The surface this nanobody covers on ClpS, the bacterial Clp protease adapter, is mostly loop: a patch of phenylalanine and proline rings, bordered by acidic side chains, the end of a helix and a lysine on a strand.

Target sequence: MSIKDLTIEKTKTRLKEPKKYKVVMYNDDFTPMDFVVYILVNIFRKKHDDATNIMMKVHKEGSAVVGTYSYDIAVTKVEKANFLAKEEGFPFKIKVQEA

Starting nanobody: QVQLVESGGGLVQAGDSLRLSCAASGRTEEILAMGWFRQAPGKERERVASIIIDRGYMDYADSVKGRFTISRDNAKRTLYLQMNTLKPEDTAVYYCAAGHEDNKTYWGQGTQVTVSS

The predicted pose of the binder on its target:
């Protein structure tokens, strides 16, 4: 890596690096596993195996990071997930946090 | 906040039945789900049966399907667990739990169920 490449990368990073936000899913004791997998696959675009692994981590550890996104994308995905959970009456909990 | 009080536990023999009750008080109108959980010594707490209040969806652990029935009396704000054909493996402390709109789970103190062979 040349000095020129390092300089360009630093400048590009400072000018074009948006703040990143993580989406964190929390354990609750009532939301069905099938719903959790559905949210992770269809809203957060996880492969089914990855969705299952995130679900098990939430259960075992109390929470897990679902993904990291720009603010607008993170909020949009979380709002859609919360809307679907509210439609079903689930006490589902998912939040946006600074990365 | 929600308070939950379980009753109906005890010592029974294999094959017997028990009915557990859970009386809910406080901010019960915001309860979204209720259920029964159990914990045997040295084991993780597991869900036994649950109900989603709005939709009426019920779910059971595989180990109790066909033997246990969850039900609720809205007028008295009481959750029930009818436990039939009890087995020694059902021995545990049974907890009532409620999922609330504030995203907290409220827990009862537990009632012991002991099934001897």
């Amino acid at each position: 890596m040349s000095i020129k490449d390092l300089t360009i990368e630093k400048t590009k990073t400072r000018l074009k690096e948006p703040k990143k936000y993580k989406v964190v899913m929390y354990n609750d004791d009532f939301t069905p596993m099938d719903f959790v997998v559905y949210i992770l696959v269809n809203i957060f675009r996880k492969k089914h195996d990855d969705a299952t692994n995130i679900m098990m981590k939430v259960h075992k550890e109390g929470s897990a990071v679902v993904g990291t996104y720009s603010y607008d994308i993170a909020v949009t995905k979380v709002e859609k997930a919360n809307f679907l959970a509210k439609e079903e009456g689930f006490p589902f909990k998912i939040k946006v946090q600074e990365a | 906040q929600v308070q939950l009080v379980e009753s109906g536990g005890g010592l029974v023999q294999a094959g017997d039945s028990l009915r557990l009750s859970c009386a809910a008080s406080g901010r019960t109108e915001e309860i979204l789900a209720m259920g029964w959980f159990r914990q045997a010594p040295g084991k993780e707490r597991e869900r036994v049966a649950s109900i989603i209040i709005d939709r009426g969806y019920m779910d059971y652990a595989d180990s109790v399907k066909g033997r246990f029935t969850i039900s609720r009396d809205n007028a008295k704000r009481t959750l029930y667990l009818q436990m039939n054909t009890l087995k020694p493996e059902d021995t545990a402390v049974y907890y009532c739990a409620a999922g609330h709109e504030d995203n907290k789970t409220y827990w009862g103190q537990g009632t012991q169920v002991t099934v001897s062979s």

Numbering runs sequentially along each chain and follows no antibody scheme. At the start, the binder's Ala33, Phe37 and Ser50 gather around target Phe30, with Phe37 also meeting Asp29. Binder Leu32, Ile52 and Asn103 rest against target Pro91, Phe90 and Lys93, respectively. Hydrogen bonds link binder Arg55 to the backbone of target Glu87, and binder Thr105 to target Asp29. All structures and effects on binding here are computed, not measured.

## Trial 1: positions 32 and 35

What does Leu32→Ile/Gly35→Arg do in the binder's CDR1 loop? It brings a large predicted loss. Leu32 lay against target Pro91 and Gly35 grazed target Phe30, but the variant cannot be placed reliably. Arginine may find no room where glycine sat, though the two replacements cannot be judged separately.

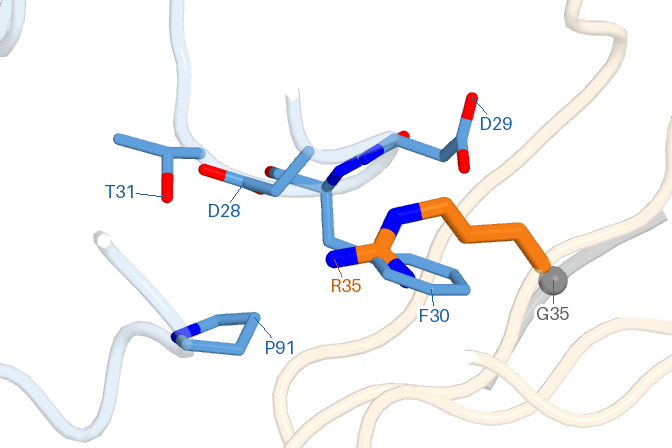
Gly35→Arg is overlaid on the earlier pose near target Asp29 and Phe30, with the old residue gray, the new orange and the target blue. Dashes in these pictures mark polar contacts in a single prediction; the text counts only contacts that most of the models share.

## Trial 2: positions 34 and 99

How about Met34→Arg/Gly99→Pro, in CDR1 and CDR3? Predicted binding is far weaker. Both original residues brushed target Phe30, and no dependable complex emerges without them. Position 34 usually faces a nanobody's core, where a charge is costly, and proline restricts the backbone, so either could distort the binding loops.

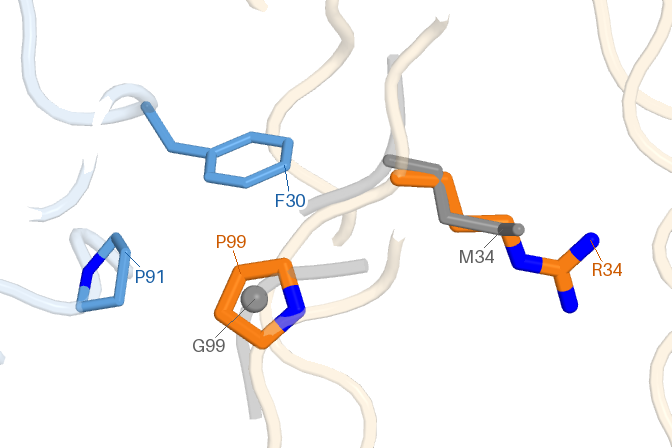
Met34→Arg/Gly99→Pro appears beside target Phe30 and Pro91.

## Trial 3: positions 55 and 57

What follows from Arg55→Lys/Tyr57→Gly in CDR2? Predicted affinity is about the same, and the starting design remains the running best. Lys55 gives up the hydrogen bond to the backbone of target Glu87, while glycine loses tyrosine's faint touch on target Glu88. Binder Thr105 settles against target Asp29, which may compensate, or the lost contacts may contribute little here.

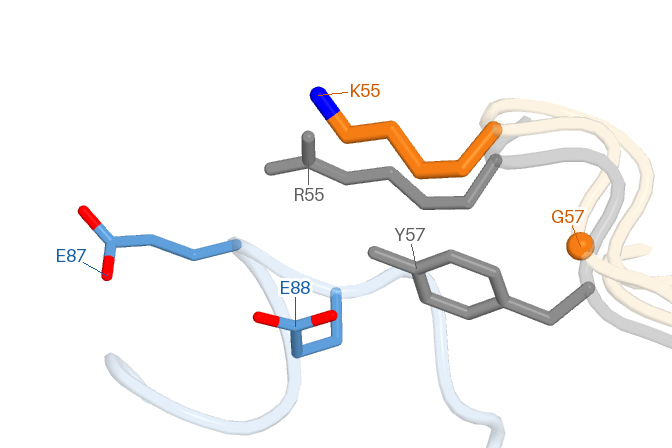
Arg55→Lys/Tyr57→Gly is shown with target Glu87 and Glu88.

## Trial 4: positions 34 and 97

How do two aromatic replacements, Met34→Tyr/Ala97→Trp, fare? The predicted loss is large. Methionine in CDR1 and alanine in CDR3 only skimmed target Phe30, and the variant has no trustworthy placement. Rings can stack on phenylalanine, but these may crowd the binder's own fold.

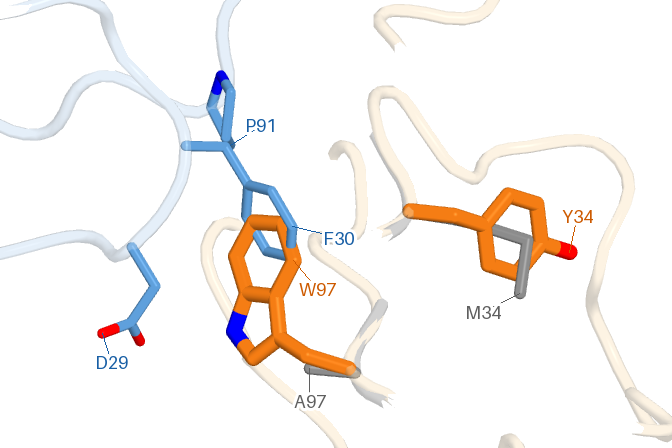
Met34→Tyr/Ala97→Trp is laid onto the earlier pose by target Asp29, Phe30 and Pro91.

## Trial 5: positions 52 and 105

What would you expect of Ile52→Thr/Thr105→Arg? Predicted affinity is much lower. Ile52 in CDR2 leaned on target Phe90, and Thr105 in CDR3 hydrogen-bonded to target Asp29; where the new residues sit is uncertain. Threonine offers a ring less nonpolar surface, and arginine may be too long to reproduce the bond, despite its suitable charge.

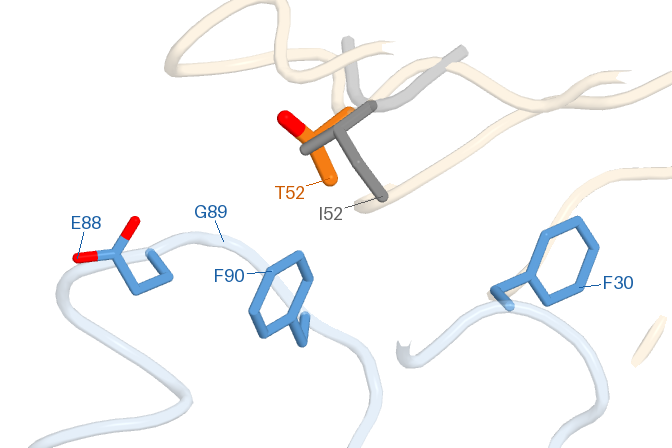
Ile52→Thr is drawn with target Phe30, Gly89 and Phe90.

## Trial 6: position 98

Does Ala98→Thr in CDR3 make a difference? Predicted binding is essentially unchanged, so it is not kept. Threonine, like alanine, scarcely reaches target Phe30, suggesting that this side chain has little part in the interface. A new contact between binder Tyr57 and target Pro32 brings no evident benefit.

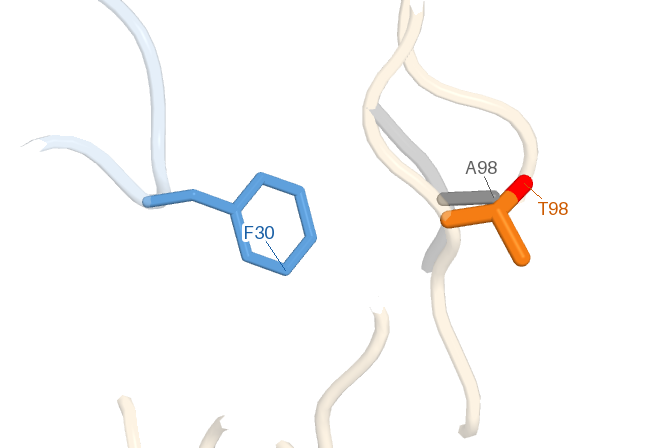
Ala98→Thr is shown near target Phe30.

## Trial 7: positions 32 and 52

And Leu32→Asn/Ile52→Leu? Binding is predicted to be much weaker. The original side chains covered target Pro91 and Phe90, whereas the variant finds no convincing fit. Polar asparagine may suit the proline ring poorly, and leucine branches differently from isoleucine, but neither effect is isolated.

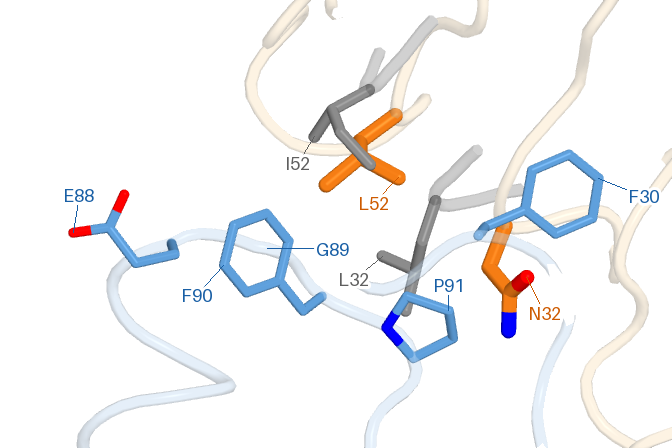
Leu32→Asn/Ile52→Leu appears with target Phe30, Phe90 and Pro91.

## Trial 8: positions 55 and 97

Where does Arg55→Asn/Ala97→Val lead? It leads to a large predicted loss, with a complex too uncertain to read. Asparagine may fall short of the target Glu87 backbone that arginine reached, or branched valine may be cramped where alanine lightly met target Phe30.

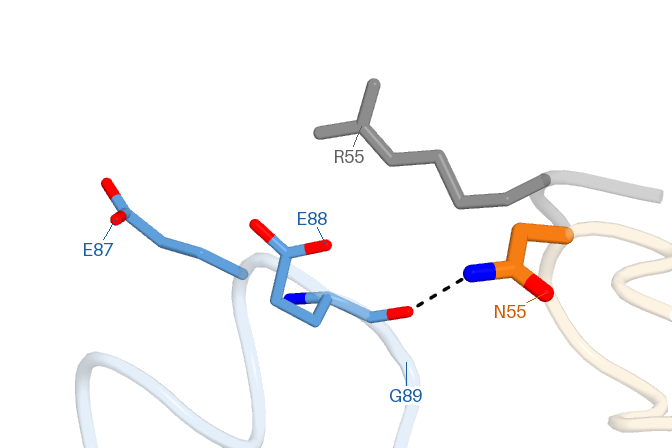
Arg55→Asn is drawn beside target Glu87, Glu88 and Gly89.

## Trial 9: position 50

What does Ser50→Leu do in CDR2? Predicted affinity is lower. Leucine presses on target Phe30 as serine did, binder Thr105 joins it there, and binder Arg47 gains a hydrogen bond to the backbone of target Asp29. These added contacts do not explain the loss; perhaps the space favors a small or polar side chain.

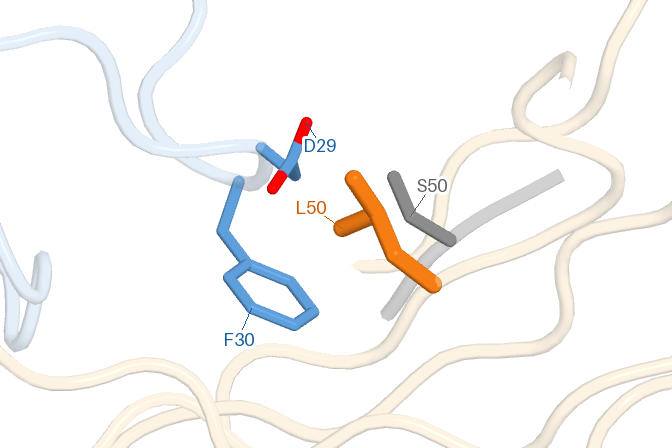
Ser50→Leu is shown with target Asp29 and Phe30.

## Trial 10: positions 32 and 103

How does Leu32→Val/Asn103→Gln compare? Predicted binding holds level, leaving the running best in place. Valine keeps the contact with target Pro91. In CDR3, glutamine still meets target Lys93, and also reaches Asp28 and hydrogen-bonds to the Pro91 backbone. Binder Arg47 and Thr105 gain contacts too, so a busier interface need not mean higher predicted affinity.

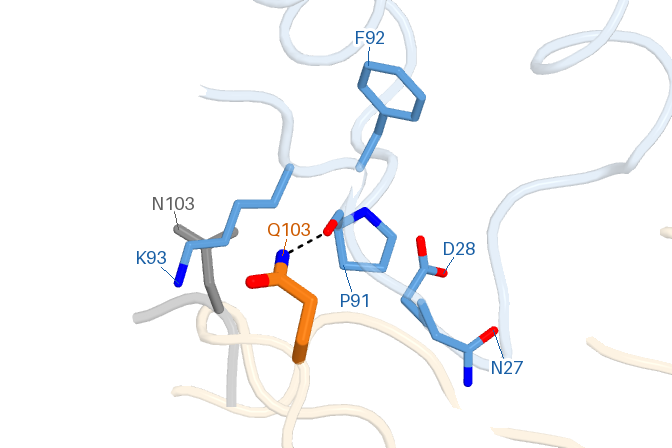
Asn103→Gln appears among target Asp28, Pro91 and Lys93.

## Trial 11: positions 55 and 99

What comes of Arg55→Leu/Gly99→Thr? Predicted affinity is far lower, and the binder's position becomes unclear. Leucine's side chain cannot supply arginine's hydrogen bond to target Glu87, and threonine may overfill the spot where glycine grazed target Phe30. Either could be responsible.

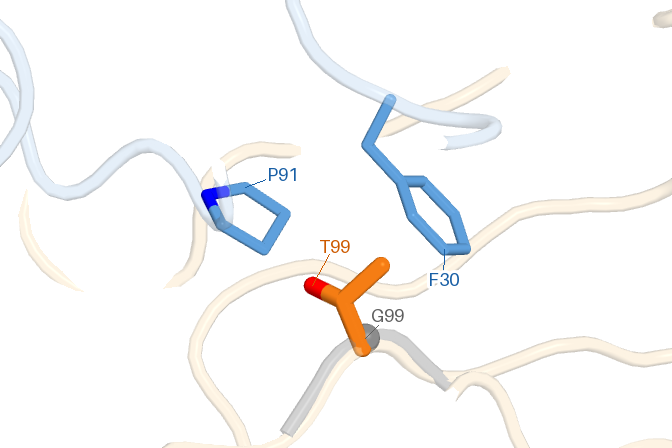
Gly99→Thr is overlaid on the earlier pose beside target Phe30 and Pro91.

## Trial 12: positions 32 and 55

Which way does Leu32→Ala/Arg55→His go? It gives a predicted loss. Alanine still contacts target Pro91, while histidine keeps the bond to the target Glu87 backbone and rests on Glu88. Binder Asn103 adds a hydrogen bond to the backbone of target Asn27. The contacts leave the loss unexplained, although alanine has less nonpolar surface and histidine is mostly uncharged.

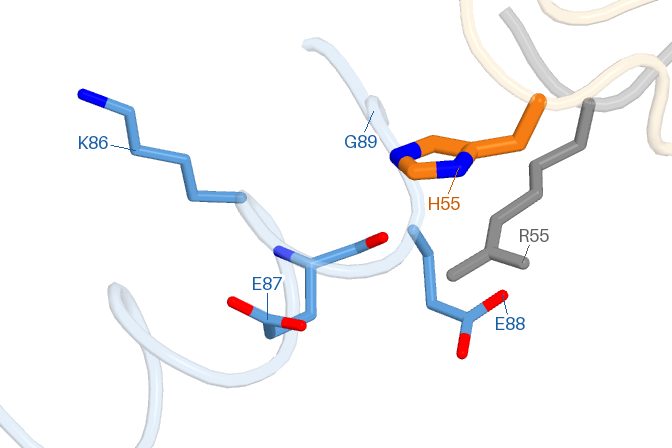
Arg55→His is drawn with target Lys86 through Gly89.

## Trial 13: position 54

What does the charge reversal Asp54→Arg do in CDR2? Predicted binding is stronger, and this becomes the running best. Aspartate had no lasting contact with ClpS. Arginine lies along target Glu87 and Gly89 and hydrogen-bonds to the Glu87 backbone, while binder Arg55 now forms a salt bridge with target Glu88. Positive charge plausibly suits this helix end, with its glutamates and exposed carbonyls.

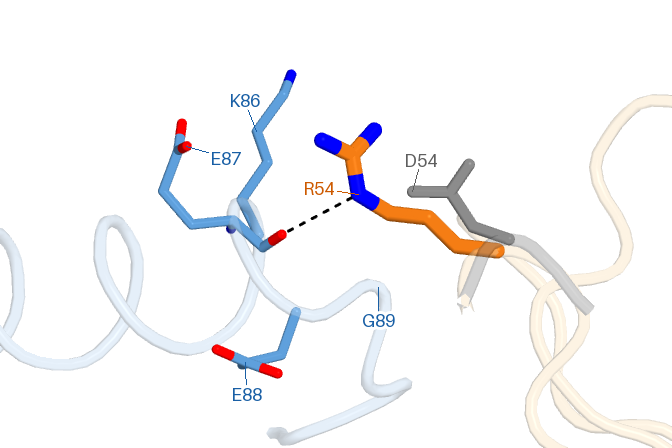
Asp54→Arg is shown beside target Lys86 through Gly89.

## Trial 14: positions 55 and 99

With Arg54 in place, what of Arg55→Lys/Gly99→Ala? The result is a predicted gain, and both replacements carry forward. Lysine preserves the salt bridge with target Glu88, and alanine nestles against target Phe30 and Pro91, which glycine hardly reached. Binder Tyr57 also gains a hydrogen bond to target Glu88 and contact with Phe90. A methyl group may fill a gap unsuited to proline or threonine, though no replacement at 99 was tested alone.

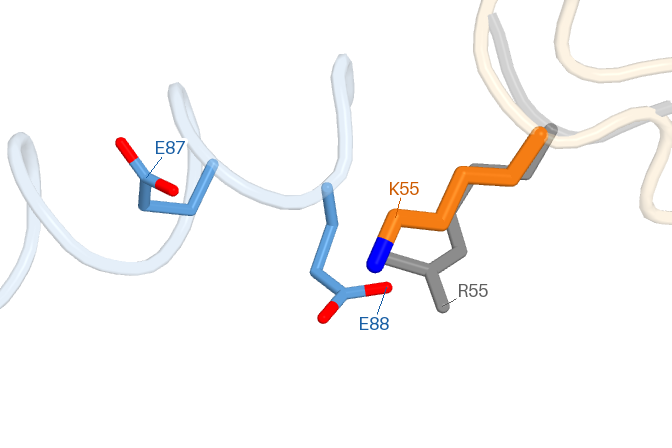
Arg55→Lys appears with target Glu87 and Glu88.

## Trial 15: positions 32 and 33

How does CDR1 respond to Leu32→Ile/Ala33→Ile? Predicted binding is far weaker than for the running best. Both positions keep their partners, with Ile32 adding target Gly89 and Ile33 adding target Pro91. Among other shifts, binder Arg54 leaves Gly89, and Lys55 trades its salt bridge with target Glu88 for a hydrogen bond to the Glu87 backbone. Branched bulk in CDR1 may push CDR2 out of position.

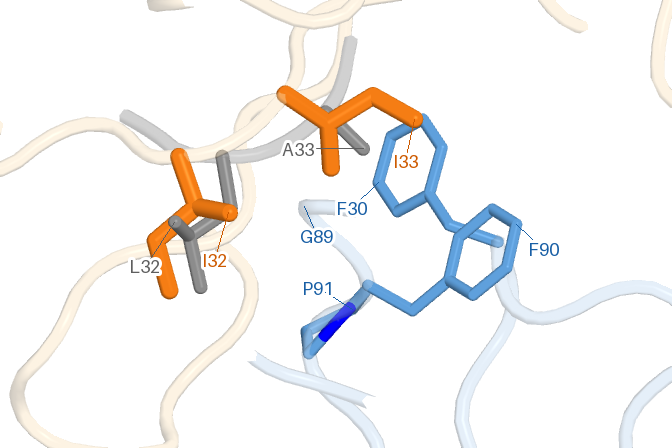
Leu32→Ile/Ala33→Ile is drawn with target Phe30, Gly89, Phe90 and Pro91.

## Trial 16: positions 54 and 103

What happens with Arg54→Lys/Asn103→Tyr? Predicted affinity is higher, and both are kept. Lysine retains arginine's contacts with target Glu87 and Gly89, lies against Glu87 and adds a hydrogen bond to the Lys86 backbone. Tyrosine rests on target Lys93, which asparagine only brushed in the running best. A compact amine may suit the helix end, and a flat ring the lysine's hydrocarbon stem; their shares are unknown.

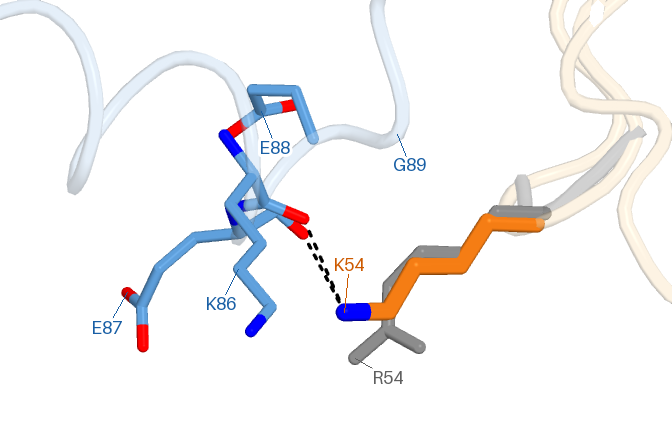
Arg54→Lys is shown with target Lys86 through Gly89.

## What ClpS asks of a binder

The best design overall carries Asp54→Lys/Arg55→Lys/Gly99→Ala/Asn103→Tyr, and its predicted binding is far stronger than at the start.

Its sequence: QVQLVESGGGLVQAGDSLRLSCAASGRTEEILAMGWFRQAPGKERERVASIIIKKGYMDYADSVKGRFTISRDNAKRTLYLQMNTLKPEDTAVYYCAAAHEDYKTYWGQGTQVTVSS

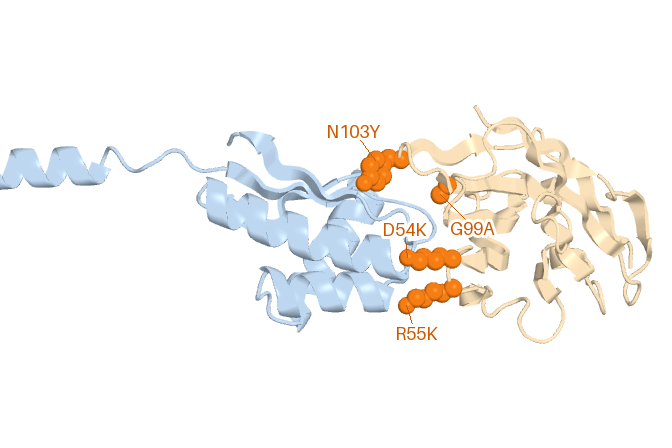
The whole complex shows ClpS in pale blue and the binder in pale orange, with side chains that differ from the start as orange spheres.

The predictions favor a close fit around the target's rings. Small binder residues, Ala33, Ser50 and Ala99, join Phe37 around target Phe30. Nonpolar Leu32 and Ala99 cover target Pro91, while Ile52 and Tyr57 cover target Phe90.

At the rim, they favor positive side chains at binder positions 54 and 55, one for the backbone of target Lys86 and Glu87, the other for the charge of Glu88, which also accepts a hydrogen bond from binder Tyr57. An aromatic ring at 103 appears to suit target Lys93.

They disfavor leucine at binder position 50. With less certainty, because those replacements came in pairs, they also argue against added bulk at 33, 35 or 97, anything larger than alanine at 99, replacing Met34 or Ile52, and removing the positive charge at 55.